# Side-chain recognition between a nanobody and a CULT domain-containing protein

Target, a CULT domain-containing protein: MLREDAQQAGGATRADADPVWRCASCGAEVARARDRIPLDGAATRAFVNPEGIEYVVAGFSEAAGCSEVSDPSPYWSWFPGCSWQVSLCRSCSAHLGWRFSGAARFYGLIVDRLTAP

Starting nanobody: QVQLVESGGGLVQAGGSLRLSCAASGRTLSTYDVGWFRQAQGKEREFVATILSPDGSTYYTNSVKGRFTISRDDATNTVYLQMNSLKPEDTAIYYCAAGEGYGYQGGVDAEEYSYWGQGTQVTVSS

Backbone model:
């Protein structure tokens, strides 16, 4: 009798390997792909501050690899009804975005400071 | 246009303290976001602390939180960085920076700052 070849190992779907977004500076895990959420119905939102810096932001419901380093502030918040806190990479302190709270609770993370799964 | 001059750096043993000063001329700092950044040899410039113009909110990078304090004295047009419990890892050139951003989104990115001092060296020996 000839041997049978296994066509799939591990039992996981390719998406179920728990793909993660990582800090572009240090490679640490920041957020799971499964926690990605739309922002105002879009995959990303772009914001430009008065200094002309553009932040292209992706939404996440959770980002365990971030630490917040400020109190919540409503000042000039991009999302009505929400206060923001600066979120840094927990491992290397790179600025990754903001945690929003109030009317909604989510992370807005700067896409070009992350590595997509 | 604002000109910034840092002072107060030097050599200190681990566990020691230093206070850095950022004296401004040309314009008052009270209308600027003011930040401290540092650059260790062979590394990119990193955020240390900021004090925002609108409400005086302060933010600190993870590794200095609880040890460093940023403050502003409007009467002398000076921003300070009090550095306590210094570690060898704090060794770097420290830069003061000022930006006209009205505190948008935290003031933690160097690109938010248009005016920079020339830096002051802090060396922490073990």
């Amino acid at each position: 009798m000839l041997r049978e070849d296994a066509q799939q190992a591990g039992g996981a779907t390719r998406a179920d390997a728990d793909p993660v977004w990582r800090c572009a500076s240090c490679g640490a895990e920041v957020a799971r792909a499964r926690d990605r959420i739309p922002l105002d119905g879009a995959a990303t939102r772009a914001f430009v501050n008065p200094e002309g810096i553009e932040y292209v932001v992706a939404g996440f419901s959770e980002a365990a690899g971030c630490s917040e380093v400020s109190d919540p502030s409503p000042y000039w918040s991009w999302f009505p009804g929400c206060s923001w806190q600066v979120s840094l990479c927990r491992s290397c302190s790179a600025h990754l975005g903001w945690r929003f709270s109030g009317a909604a609770r989510f992370y807005g993370l700067i896409v070009d400071r992350l590595t997509a799964p | 246009q604002v000109q910034l001059v840092e002072s107060g750096g030097g050599l200190v043993q681990a566990g020691g303290s230093l206070r850095l000063s950022c004296a401004a001329s040309g314009r008052t700092l009270s209308t600027y976001d003011v930040g401290w950044f540092r650059q260790a040899q062979g590394k990119e410039r990193e955020f240390v602390a900021t004090i925002l113009s609108p409400d005086g909110s302060t933010y600190y990078t993870n590794s200095v939180k609880g040890r460093f304090t940023i403050s502003r004295d409007d009467a002398t047009n000076t921003v300070y960085l009090q550095m306590n419990s210094l570690k060898p890892e704090d060794t770097a050139i420290y830069y003061c920076a000022a930006g006209e951003g009205y505190g948008y989104q935290g003031g933690v990115d160097a690109e938010e700052y248009s005016y920079w001092g020339q830096g002051t060296q802090v060396t922490v020996s073990s």

The site combined an aromatic cluster (target W76, W78, W84, W98 and F100), an aliphatic patch around target V86, and a polar group formed by target Y55, H95 and R113. The nanobody met it mainly through CDR3, supported by CDR2 and the framework.

Nothing here was measured: all structures and binding effects were computational predictions. Residues were numbered sequentially along each chain, without an antibody numbering scheme. Each trial changed the best nanobody so far, called the parent.

## 1. Q105->E

For the Q105->E variant, predicted binding deteriorated sharply. In the parent, CDR3 residue Q105 lay against target W78 and W98, hydrogen-bonded to the backbone of target W76, and used its own backbone to bond to W98. The variant could not be placed reliably. Glutamate kept the shape but replaced a hydrogen-bond donor with a negative charge, probably costly to bury among tryptophans.

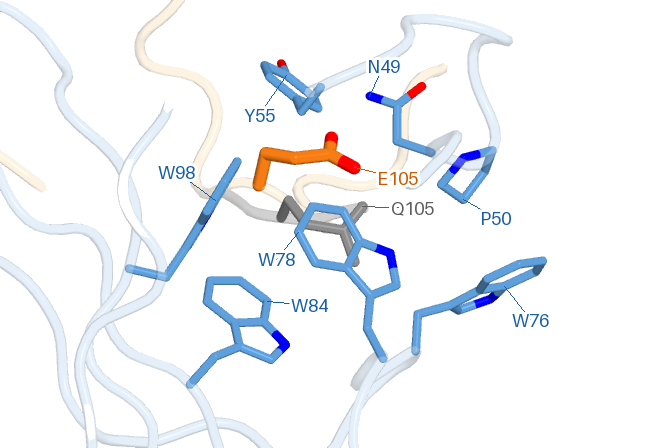
Q105->E near target W76, W78, W84 and W98, with the old side chain gray, the new one orange and target residues blue. Dashes in these pictures mark polar contacts in a single prediction; only those that persist from model to model count as bonds in the text.

## 2. V108->L + E111->I

With V108->L + E111->I installed, the nanobody was predicted to be a far inferior binder. Within CDR3, V108 had rested against target V86 and H95, and E111 against target I53. No dependable binding arrangement emerged afterward. Crowding by leucine or loss of the glutamate could have contributed, but this trial did not separate them.

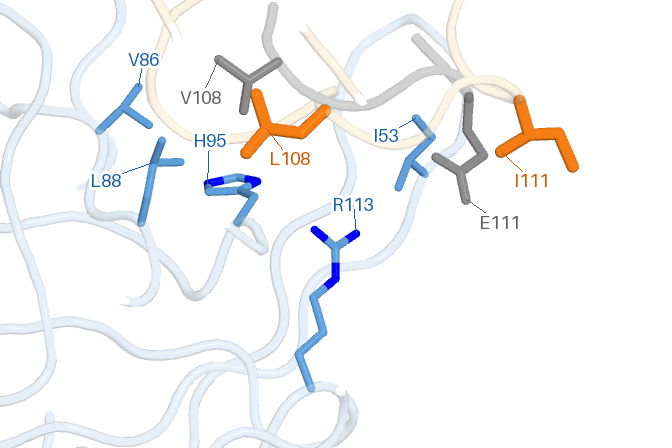
V108->L + E111->I, laid onto the parent's pose, beside target I53, V86, L88, H95 and R113.

## 3. Y102->M

The Y102->M variant's computed affinity seemed about the same as the parent's. CDR3 residue Y102 had only grazed target Y75 and W76; methionine met target P50 and made a backbone hydrogen bond to W76. Meanwhile, framework N62 lost its bonds to target S93 and the C89 backbone. Gains and losses may have cancelled, and tyrosine was kept.

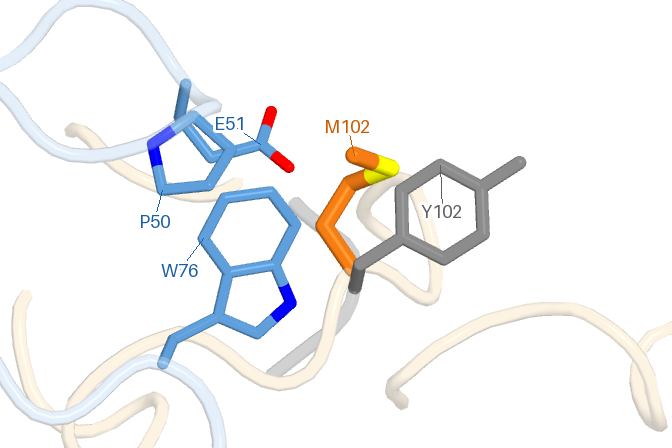
Y102->M beside target P50, E51 and W76.

## 4. D109->V

For D109->V, modelled binding fell steeply. The CDR3 aspartate had hydrogen-bonded to target Y55 and H95, leaned on that histidine, and formed a salt bridge with target R113. Valine offered neither charge nor side-chain hydrogen bonds, which plausibly explained why no convincing complex was found.

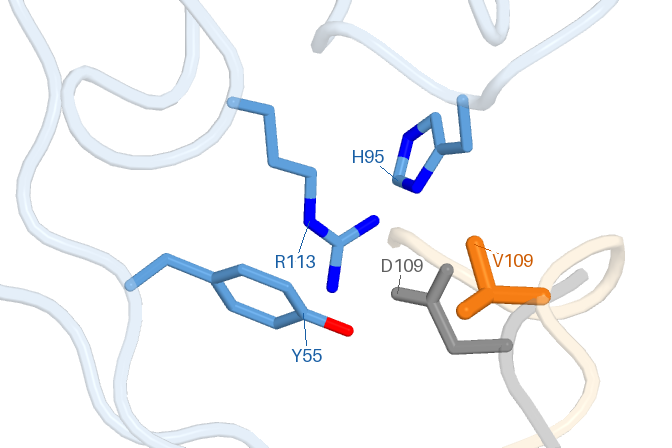
D109->V beside target Y55, H95 and R113.

## 5. P54->V

With P54->V in place, the nanobody was expected to be a superior binder, and it became the parent. Both proline and valine at this CDR2 position lay against target Y75. The new contacts appeared at binder Q105, which reached target S77 and W84 and hydrogen-bonded to the W78 backbone. Removing proline's backbone constraint may have let the loops settle differently.

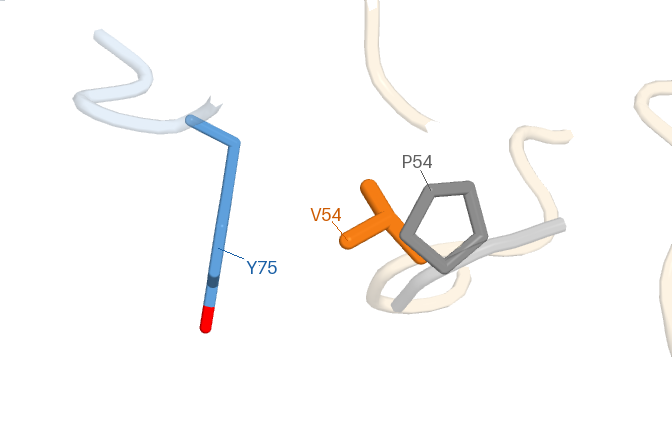
P54->V beside target Y75.

## 6. D55->A

The D55->A variant's predicted affinity was lower than the parent's. CDR2 residue D55 had touched target Y75, whereas alanine held no lasting contact. Binder Q105 shifted its hydrogen bond from the backbone of target W78 to that of W76 and left F100, while binder E111 left target I53. The aspartate may therefore have helped seat the wider interface.

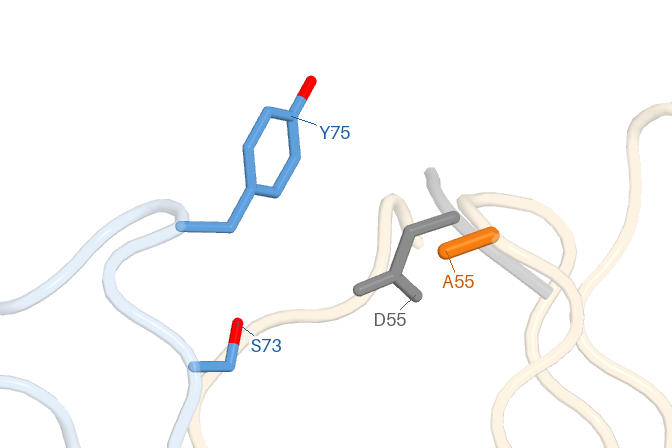
D55->A beside target S73 and Y75.

## 7. G106->M

For G106->M, computed binding deteriorated greatly. This CDR3 glycine had only brushed target W84 and W98. Methionine made a backbone hydrogen bond to W98, but neighboring binder Q105 lost its own bond to that residue and its contact with target S77. Making room for a side chain apparently displaced the loop.

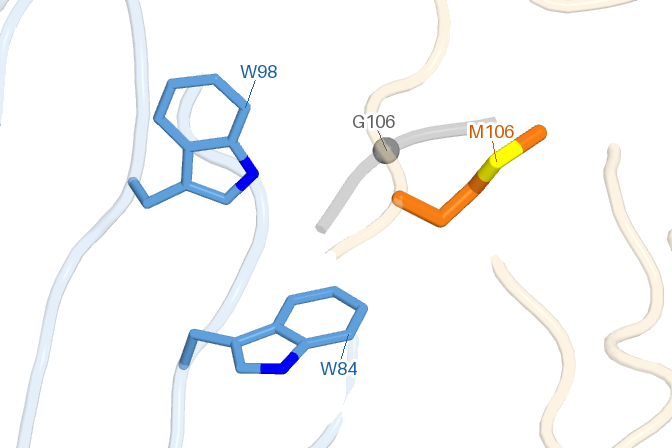
G106->M beside target W84 and W98.

## 8. Y59->V

With Y59->V installed, the nanobody was predicted to be a far superior binder, and the change was carried forward. The CDR2 tyrosine had contacted target S70, W84 and V86; valine sat against target V69 and S70. Binder E111 gained a salt bridge to target R113, although binder Q105 lost touch with target S77. The compact side chain may have allowed a better overall fit than the ring did.

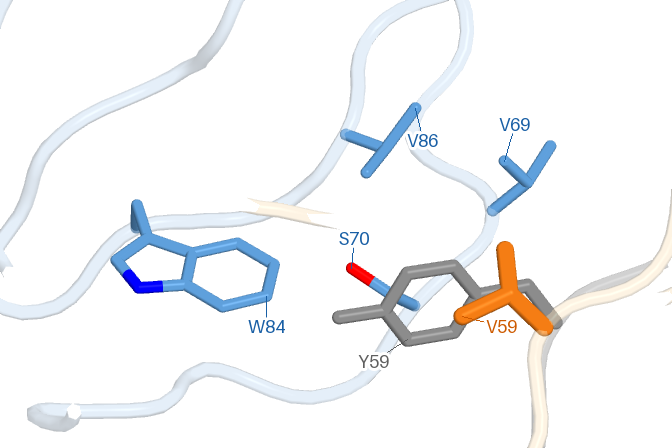
Y59->V beside target V69, S70, W84 and V86.

## 9. G106->R

The G106->R variant's modelled affinity was far below the parent's. Glycine had skimmed target W84 and V86, and arginine, for all its length, made only glancing contact with these and W98. Binder L52 reached target W84, but the salt bridge from binder E111 to target R113 disappeared. As with methionine, added bulk seemed to disturb the seating of CDR3.

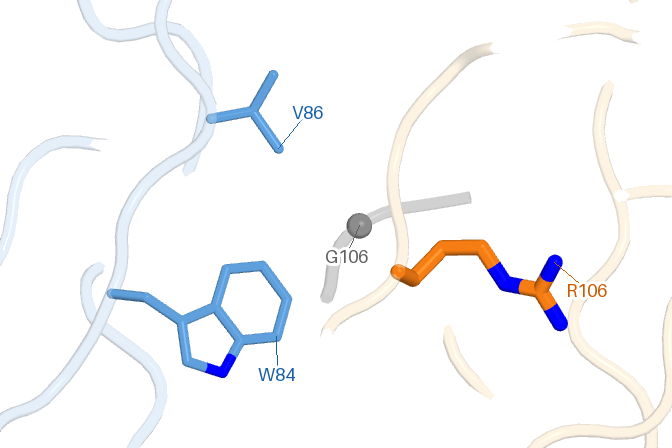
G106->R beside target W84 and V86.

## 10. A110->P

For A110->P, predicted binding persisted essentially unchanged. Neither residue at this CDR3 position engaged the target consistently. The loop apparently tolerated proline's restricted backbone without profiting from it, and the parent was retained.

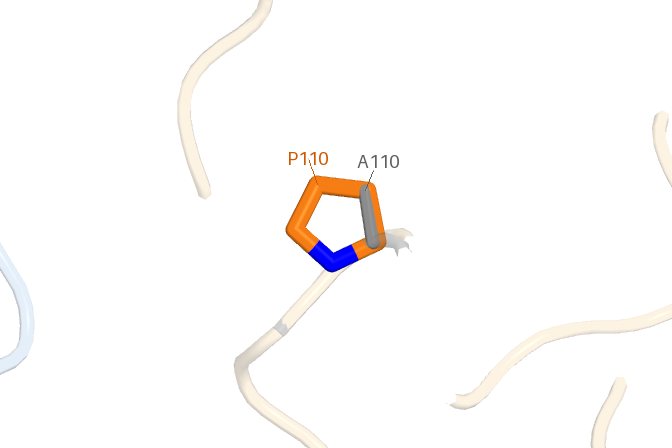
A110->P, with no target residue close enough to be drawn.

## 11. D109->N

With D109->N in place, the nanobody was expected to be an inferior binder. Asparagine preserved the hydrogen bonds to target Y55 and H95 and still lay against the histidine, but the salt bridge to target R113 became a hydrogen bond. Because size and the other contacts were conserved, the comparison suggested that the negative charge itself mattered.

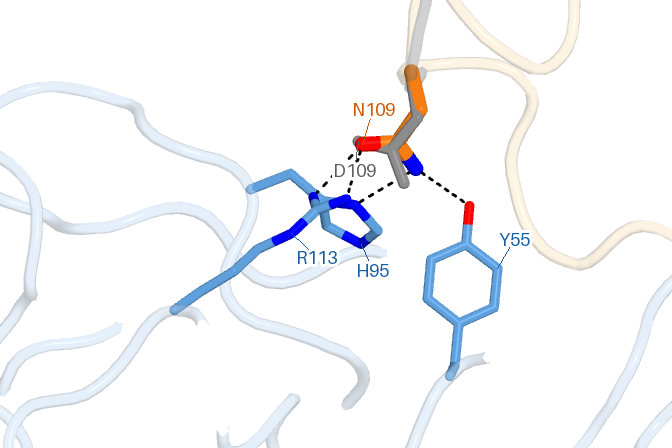
D109->N beside target Y55, H95 and R113.

## 12. V108->L

The V108->L variant's computed affinity was much lower than the parent's. Valine had fitted against target V86 and H95, whereas leucine left the nanobody without a credible placement. The space seemed too tight for a longer, differently branched side chain. Leucine alone might thus have accounted for trial 2, leaving the effect of E111->I unknown.

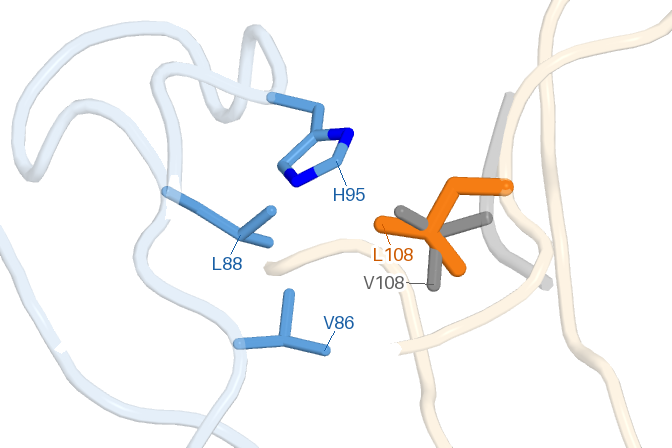
V108->L beside target V86, L88 and H95.

## 13. G106->L + S114->Y

For G106->L + S114->Y, both in CDR3, modelled binding worsened severely. Tyrosine turned serine's faint contact with target E51 into packing and a hydrogen bond. Leucine, replacing a glycine that had grazed target W84 and V86, bonded through its backbone to target W98. However, binder Q105 lost both its bond and its packing with W98, and binder E111 lost its salt bridge to target R113. The resemblance to trial 7 implicated leucine, although neither change was tested alone.

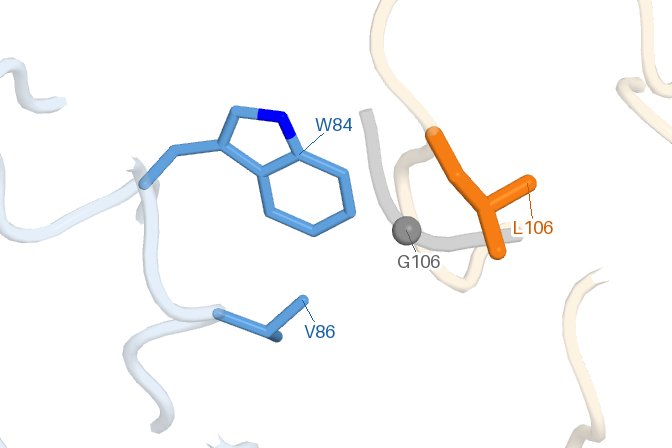
G106->L beside target W84 and V86.

## 14. Y104->F + Q105->L

With Y104->F + Q105->L installed in CDR3, the nanobody was predicted to be a superior binder, and it became the parent. Y104 had made only light contacts, whereas phenylalanine settled against target N49, P50 and E51. Leucine gave up glutamine's hydrogen bond to the target W78 backbone, but kept the packing against W78, W84, W98 and F100 and added W76. Its backbone bond to target W98 survived. Nonpolar side chains plausibly suited these aromatic surroundings, though neither change could be credited separately.

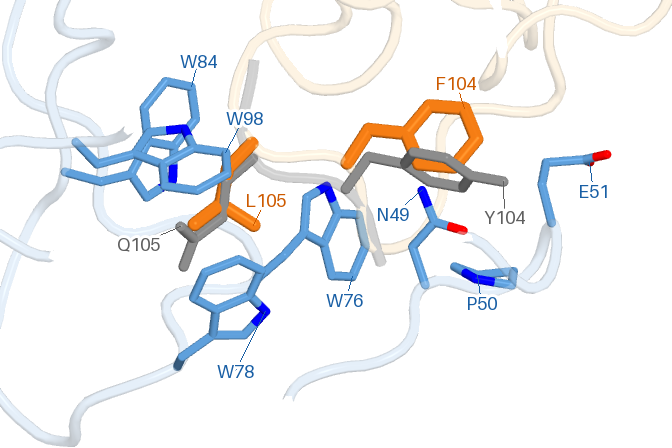
Y104->F + Q105->L among target N49, P50, E51, W76, W78, W84 and W98.

## 15. D109->T

The D109->T variant's predicted affinity was far lower than the parent's. Threonine hydrogen-bonded to target H95 and R113 but lacked aspartate's salt bridge, its bond to target Y55 and its packing against H95. Binder E112 also lost a hydrogen bond to target N49. Threonine probably lacked both the charge and the reach that this polar group favored.

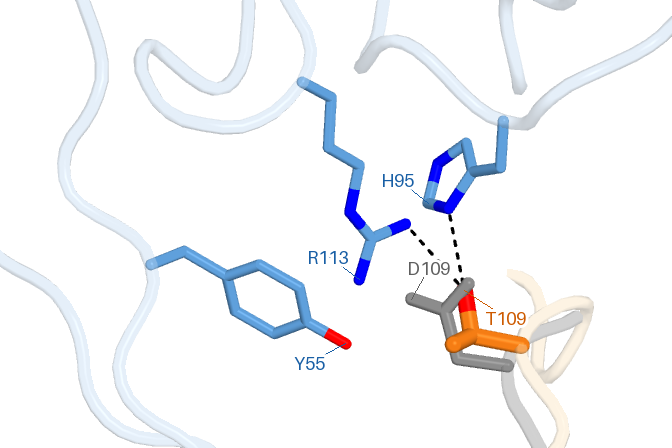
D109->T beside target Y55, H95 and R113.

## The resulting design and the target's preferences

The best design came from trial 14. It carried P54->V + Y59->V + Y104->F + Q105->L and was predicted to bind far better than the start, with a confidently modelled interface.

Final nanobody: QVQLVESGGGLVQAGGSLRLSCAASGRTLSTYDVGWFRQAQGKEREFVATILSVDGSTVYTNSVKGRFTISRDDATNTVYLQMNSLKPEDTAIYYCAAGEGYGFLGGVDAEEYSYWGQGTQVTVSS

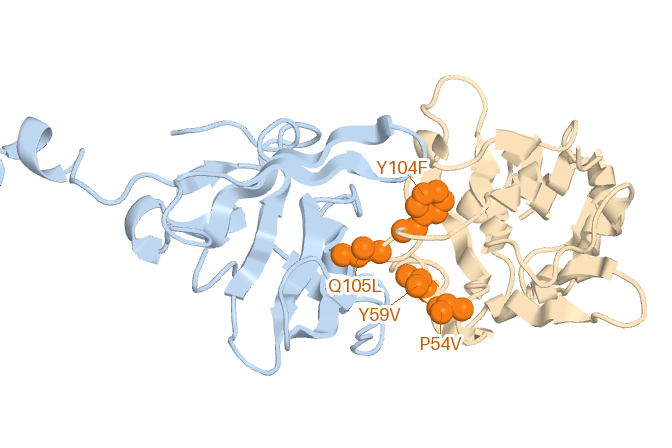
The whole final complex, with the target pale blue, the binder pale orange and side chains that differ from the start as orange spheres.

The predictions favored a CDR3 that matched each part of the site. Binder L105 occupied the aromatic cluster while its backbone bonded to target W98, and F104, introduced with it, lay over target P50. Binder G106 appeared to need its lack of a side chain, and V108 its compact fit against target V86 and H95. Binder D109 supplied a carboxylate to target Y55, H95 and R113, and no replacement tried matched it.

Around this core, the predictions preferred valines at binder positions 54 and 59 and the retention of D55 beside target Y75. Binder N62, E112 and S114 added hydrogen bonds whose individual value was not tested. The models disfavored a negative charge at binder position 105, bulk at 106, a longer side chain at 108, and loss of the charge at 109.